Designing a nanobody against Crh

The target is the HPr-like protein Crh from Bacillaceae: MVEKTVVVGVEPGLQASAAAGFVQKANSFAAEIFLEKNNRRVNAKSIMGLLSLAVASGETVTLIGDGADDQAGIDALTAFLTEPTKV

The starting nanobody, numbered sequentially along its chain: QVQLVESGGGLVQAGGSLRLSCAASESTLSSYAMGWFRQAPGPEREFVATISRSGRVTYYRNSVKGRFTISRDNAKNTVYLQMNNMKPEDTAVYYCAASSGSGSTLPEEYDYWGQGTQVTVSS

This is the structural model for those sequences.
């Protein structure tokens, strides 16, 4: 199990194509992956769950992974969230 | 296909304890993230607790945190909800649910549901 707190750097946040890209990357890992904000925890592999959190740039979220590739998954998703890959 | 059966519901006085069980007869629950939800009179089904496949990641509704404990025994193919220091607002039908994905606070994320067990807390 891996838990990591991340400040979101992608603009404007986990919306639209960024949310889709995040979910696609999360689905490439076998571990269970969770995203938590403000006492809500959702399946990081579900687009509907992810969008329900309304994550904006600059917000702090918690990533949790549990499974064989959990560290690799959390590292990749942390990089996704902190890299300014969109203008 | 997973059939879930809850048991252990009943009447308890405020401050008392109950333990709910959720079992599947023909399916291996260790392949699923599991959750407990509840529904009082009214339309909405409320998140209570979730547990990962390994049992290492748990999450609770704030109003039950510290009072309720979700656990699983994969050898017995069973998931439990230990409810301590119960309050009248805990009165509801409790549902066990299984997800082929990750555990979640959202009921839409669960693929299989039990028929529910009634829990009543008297004052």

All structures and changes in binding here come from computation, not from experiment.

Q: What does S52R do in the nanobody's CDR2?

A: It is predicted to weaken binding. S52 hydrogen-bonds to the target's D66, whereas the arginine design cannot be placed reliably on the target. The long side chain may lack room, though no contacts are available to confirm that. The starting design remains the incumbent.

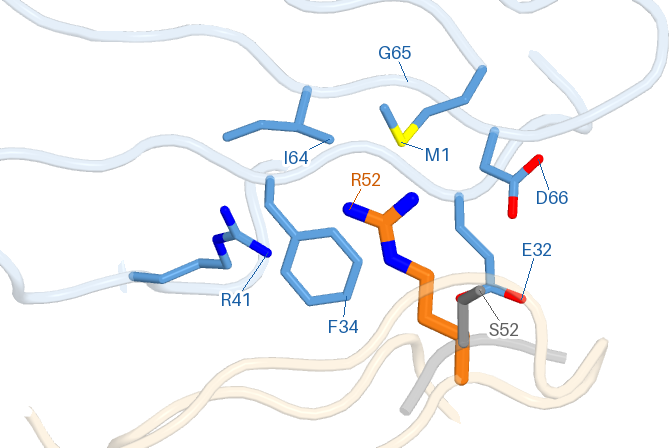
S52R near the target's E32, F34 and D66, with the old side chain gray, the new one orange and target residues blue. Only one of the repeated predictions is pictured each time, with dashes for its possible hydrogen bonds; the text follows the consensus of the predictions, so the two can differ.

Q: How does S52T fare together with T105Q in CDR3?

A: Predicted affinity is much higher, and this design becomes the incumbent. T52 keeps the hydrogen bond to the target's D66 and adds close contact with E32, F34 and D66, plausibly through its extra methyl group. Q105 still bonds to the backbone of the target's R41, but loses threonine's packing and backbone-to-backbone bond there. The binder's Y59 gains a bond to that same backbone, while some packing by Y59 and L106 disappears. Neither substitution can be credited separately.

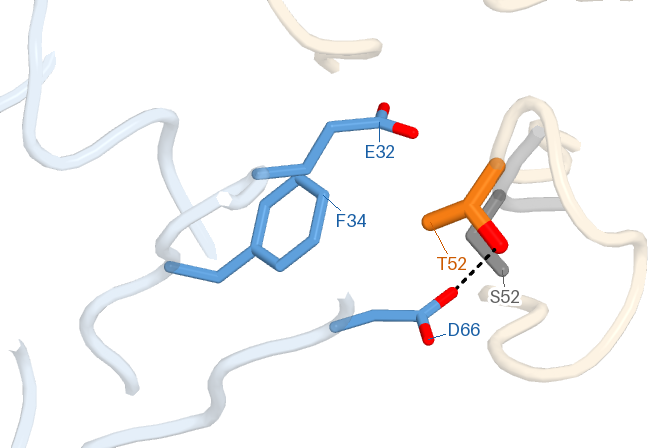
S52T with the target's E32, F34 and D66.

Q: What comes of Y59F in CDR2 with E108M in CDR3?

A: The pair ranks worse than the incumbent. F59 lies against the target's R40 and R41 but, lacking a hydroxyl, gives up tyrosine's hydrogen bonds to the N39 and R41 backbone. E108 has no lasting contact, and M108 only grazes the target's M48. The missing bonds are a likely cost, although either substitution could contribute.

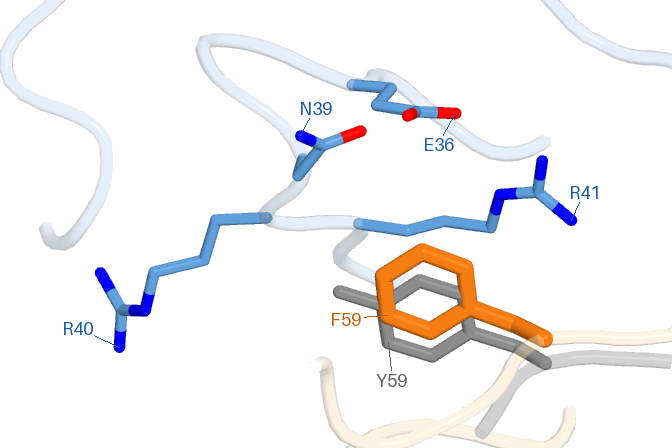
Y59F with the target's N39, R40 and R41.

Q: What is the effect of S102D in CDR3?

A: It is predicted to strengthen binding and joins the incumbent. Serine rests against the target's E32 and F34. Aspartate leaves F34 but forms a salt bridge with K45 and a hydrogen bond to the I33 backbone. These gains apparently outweigh having its negative charge close to E32.

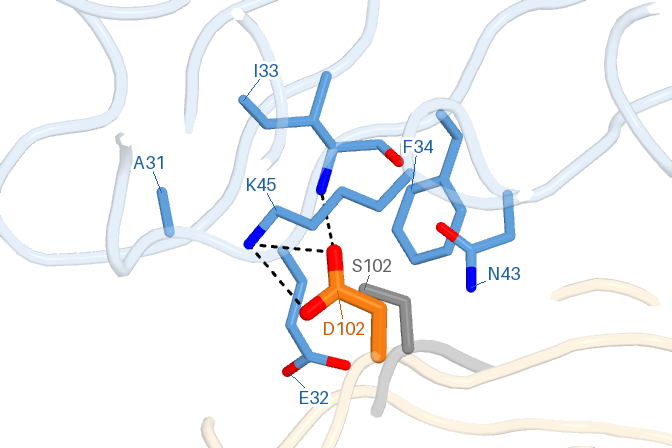
S102D with the target's E32, I33, F34 and K45.

Q: And G103E, at the next position in the loop?

A: This design ranks far worse, so glycine stays. G103 bonds through its backbone to the target's E32, and with glutamate the model finds no dependable binding arrangement. Crowding or repulsion from E32 could be responsible, but both are conjecture.

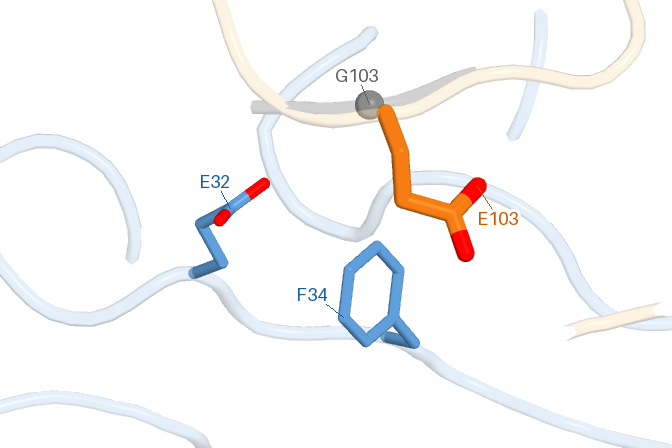
G103E with the target's E32 and F34.

Q: How do A33L in CDR1 and Y59D in CDR2 fare together?

A: They are computed to be unfavorable. The binder's A33 only skims the target's E32, while L33 reaches F34. D59 still touches the target's R41 but loses tyrosine's hydrogen bonds. The binder's D102 and S104 gain contacts, yet V57 leaves F34, and Q105 and E109 lose their bonds to R41 and N43. The cost cannot be divided between the substitutions, and neither is kept.

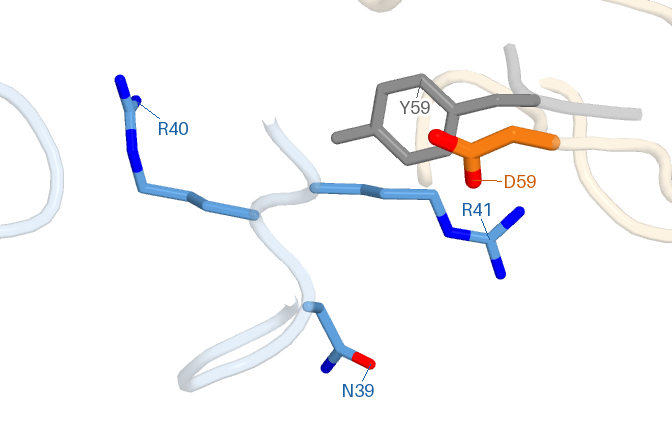
Y59D with the target's N39, R40 and R41.

Q: What does Y59V do by itself?

A: Predicted affinity is lower than the incumbent's. Valine makes nonpolar contact with the target's F34 and R41, but its side chain cannot hydrogen-bond to the N39 and R41 backbone. With no other substitution involved, this suggests that packing alone does not replace tyrosine's reach and hydroxyl.

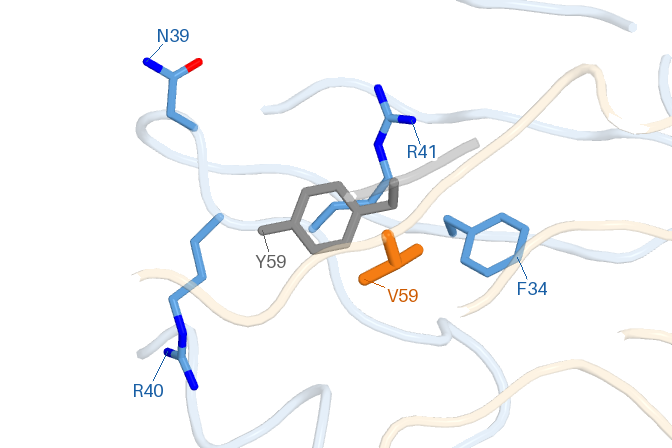
Y59V with the target's F34, N39 and R41.

Q: What happens with G103A in CDR3?

A: The design is predicted to bind more tightly and takes over as the incumbent. Alanine preserves the backbone hydrogen bond to the target's E32 and adds contact with F34. Its methyl group seems to fill a small space beside the aromatic ring, and may also steady the loop.

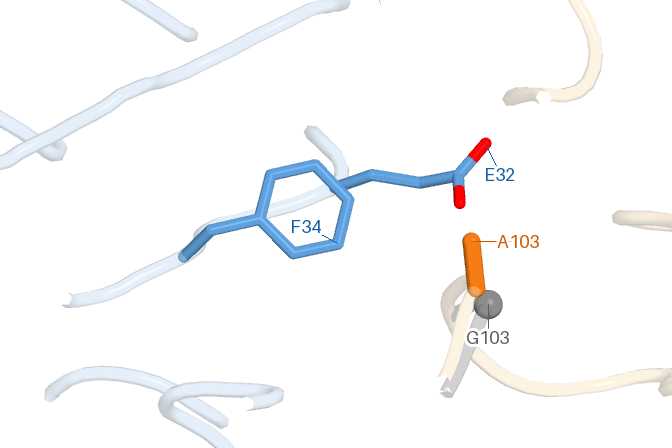
G103A with the target's E32 and F34.

Q: What about Y59H in CDR2 with L106A in CDR3?

A: Predicted affinity drops sharply. The shorter histidine stays against the target's R41 but loses contact with R40 and the bonds to the N39 and R41 backbone. L106 merely brushes the target's S46 and G49, and A106 makes no persistent contact. The visible losses center on position 59, though removing leucine may matter too. The incumbent stands.

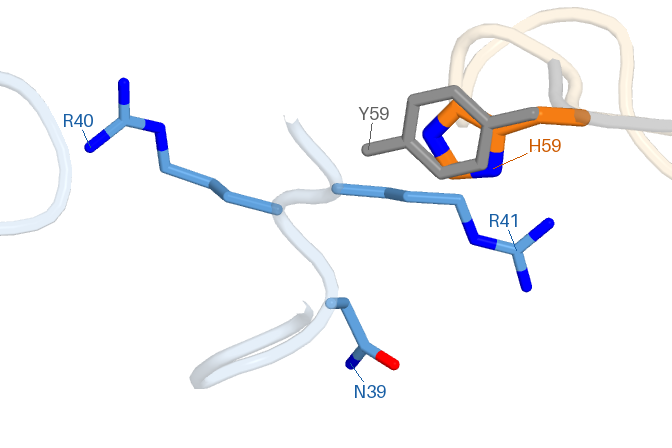
Y59H with the target's N39, R40 and R41.

Q: How does CDR2 respond to T52S with Y59S?

A: The pair is predicted to weaken binding greatly. S52 retains the bond to the target's D66 but sheds threonine's packing against E32, F34 and D66. S59 has a hydroxyl, yet scarcely reaches R41 and makes none of tyrosine's bonds. New contacts from the binder's V57 to R41 and K65 to N39 apparently fail to compensate. Both positions lose contacts, so either could matter, and both changes are dropped.

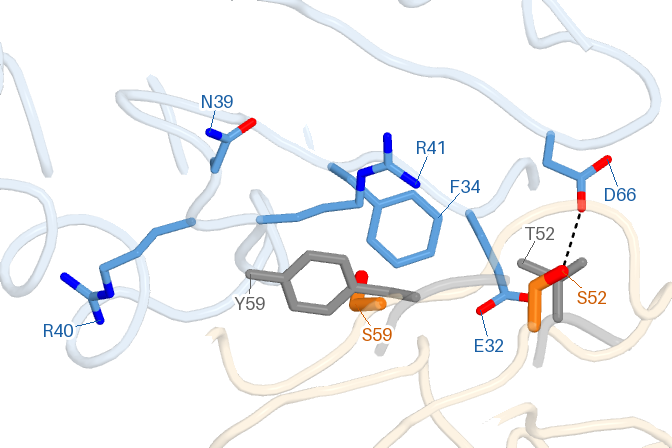
T52S and Y59S with the target's E32, F34, N39, R41 and D66.

Q: What does R56Y do in CDR2?

A: It ranks worse than the incumbent. R56 lies along the target's D66 and forms a salt bridge with it, whereas neutral tyrosine makes only glancing contact. The binder's R53 gains a bond to the target's A30 backbone, but that seems a poor exchange for the charge pair.

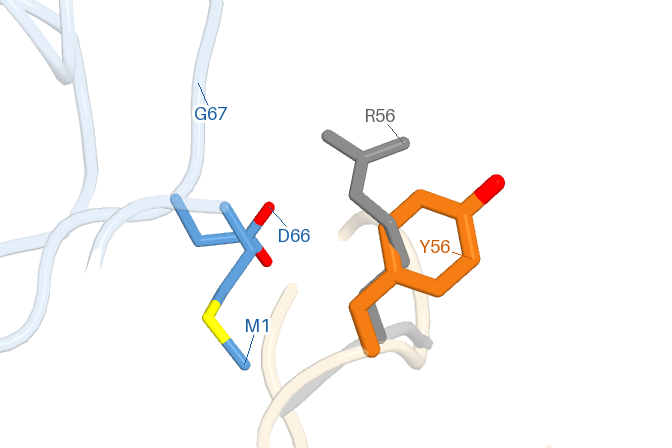
R56Y with the target's M1, D66 and G67.

Q: What is the result of E109D in CDR3?

A: It is computed to be unfavorable, and glutamate is retained. E109 hydrogen-bonds to the target's N43 and S46, while D109 holds no stable contact. The charge is the same, so the likely cause is reach: aspartate is a carbon shorter.

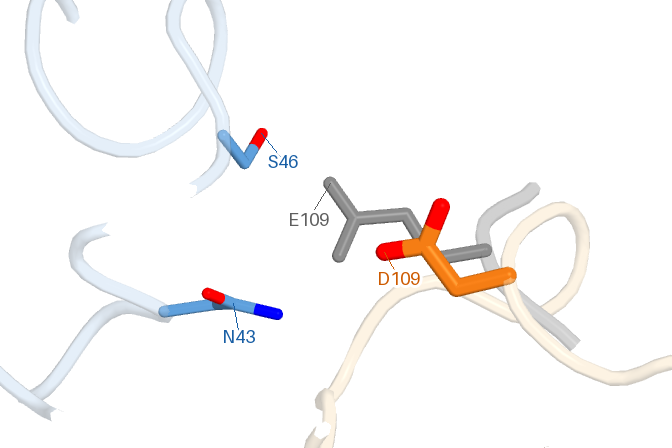
E109D with the target's N43 and S46.

Q: How does A103Y in CDR3 compare with the incumbent?

A: It is predicted to bind far more weakly. Tyrosine contacts the target's E32 and F34 and bonds to E32 and N43, but alanine's backbone bond to E32 is gone. The binder's V57 also loses F34, and D102 moves off E32. The large ring probably displaces its neighbors, which fits a site that favors alanine over both glycine and bulkier residues. Alanine stays.

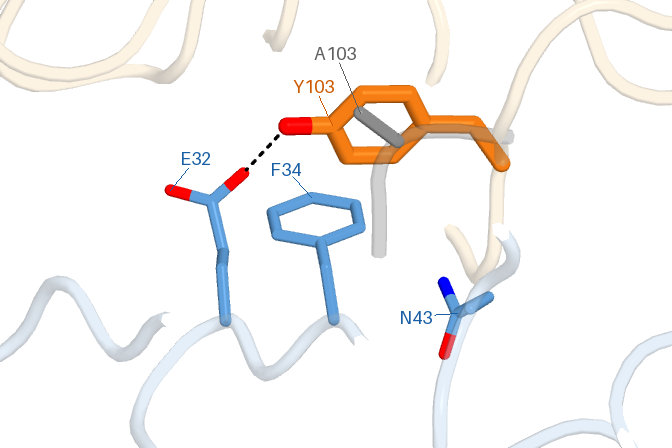
A103Y with the target's E32, F34 and N43.

Q: What follows from R56N and Y59Q, both in CDR2?

A: The design ranks far worse and is set aside. N56 loses the salt bridge, only brushing the target's D66 and M1. Q59 trades tyrosine's contacts with N39, R40 and R41 for contact with F34 and a bond to the N43 backbone. Despite gains elsewhere, the binder's D102 and E109 lose their bonds to I33 and N43. Replacing R56 or Y59 alone is already unfavorable in the model, so both changes plausibly contribute.

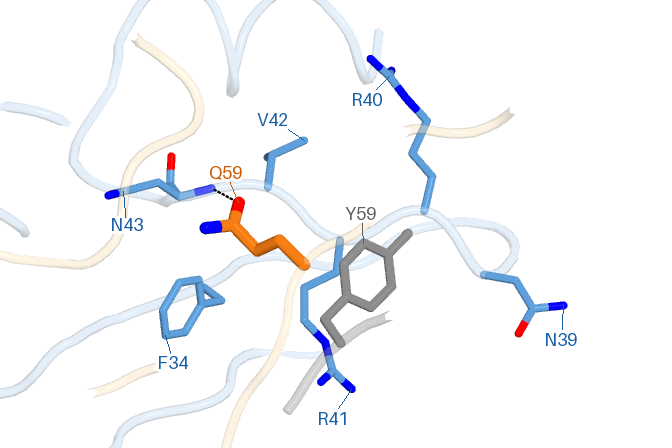
Y59Q with the target's F34, N39, R41 and N43.

Q: What about A33H in CDR1 with V57R in CDR2?

A: Predicted affinity is much lower, leaving the incumbent in place. The binder's A33 has only slight contact with the target's E32, while V57 nestles against F34, I64 and D66. No trustworthy complex emerges for the new design. A long, charged arginine may suit that largely nonpolar patch poorly, but histidine could also be at fault.

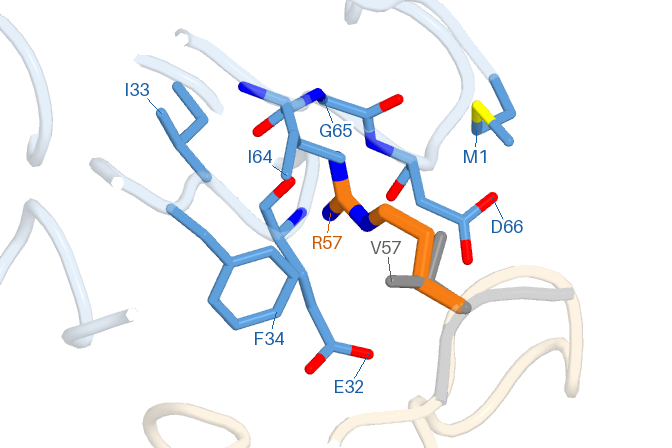
V57R, laid onto the earlier design's pose, with the target's F34, I64 and D66.

Q: How do S54E and Y59M fare in CDR2?

A: Together they are predicted to weaken binding. S54 hydrogen-bonds to the target's D66, whereas E54 loses that bond and puts a like charge nearby. M59 touches the target's F34, R41 and V42 without making tyrosine's hydrogen bonds. The binder's R53 and R56 gain contacts, but E109 loses N43. Either substitution could account for the decline, and neither is kept.

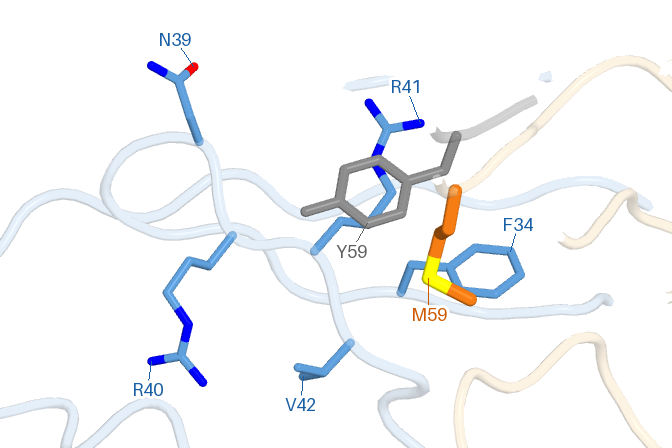
Y59M with the target's F34, R41 and V42.

Q: Which design is best overall?

A: The last incumbent, carrying S52T, S102D, G103A and T105Q, ranks far better than the start and has a confidently modelled interface. Its sequence is: QVQLVESGGGLVQAGGSLRLSCAASESTLSSYAMGWFRQAPGPEREFVATITRSGRVTYYRNSVKGRFTISRDNAKNTVYLQMNNMKPEDTAVYYCAASSGDASQLPEEYDYWGQGTQVTVSS

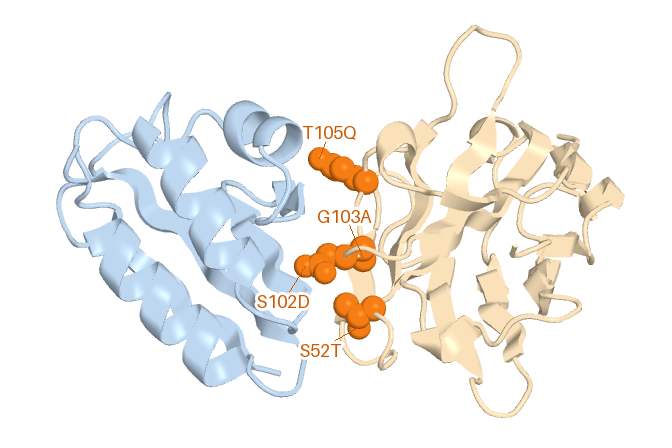
The final complex, with the target pale blue, the binder pale orange and side chains that differ from the start as orange spheres.

Q: What does this target want from a binder?

A: The predictions favor hydrogen-bond donors and positive charge around the target's acidic E32 and D66. In CDR2, T52 and S54 bond to D66, while R53 and R56 form salt bridges with E32 and D66 respectively. Around the target's F34 they favor compact side chains, namely the binder's T52, V57 and A103.

Along the target's N39 to R41, tyrosine at binder position 59 is preferred, probably for its reach and hydroxyl. Every design replacing it ranks worse, though only valine is tested alone. The binder's T58 and Q105 also bond to R41. In CDR3, acidic residues are favored where they reach a partner: D102 for the target's K45, and E109 for N43 and S46.

The predictions argue against large side chains at binder positions 52 and 103, losing the positive charge at 56, and shortening 109. Less certainly, since the evidence comes from paired substitutions, they discourage arginine at 57 and an acid at 54.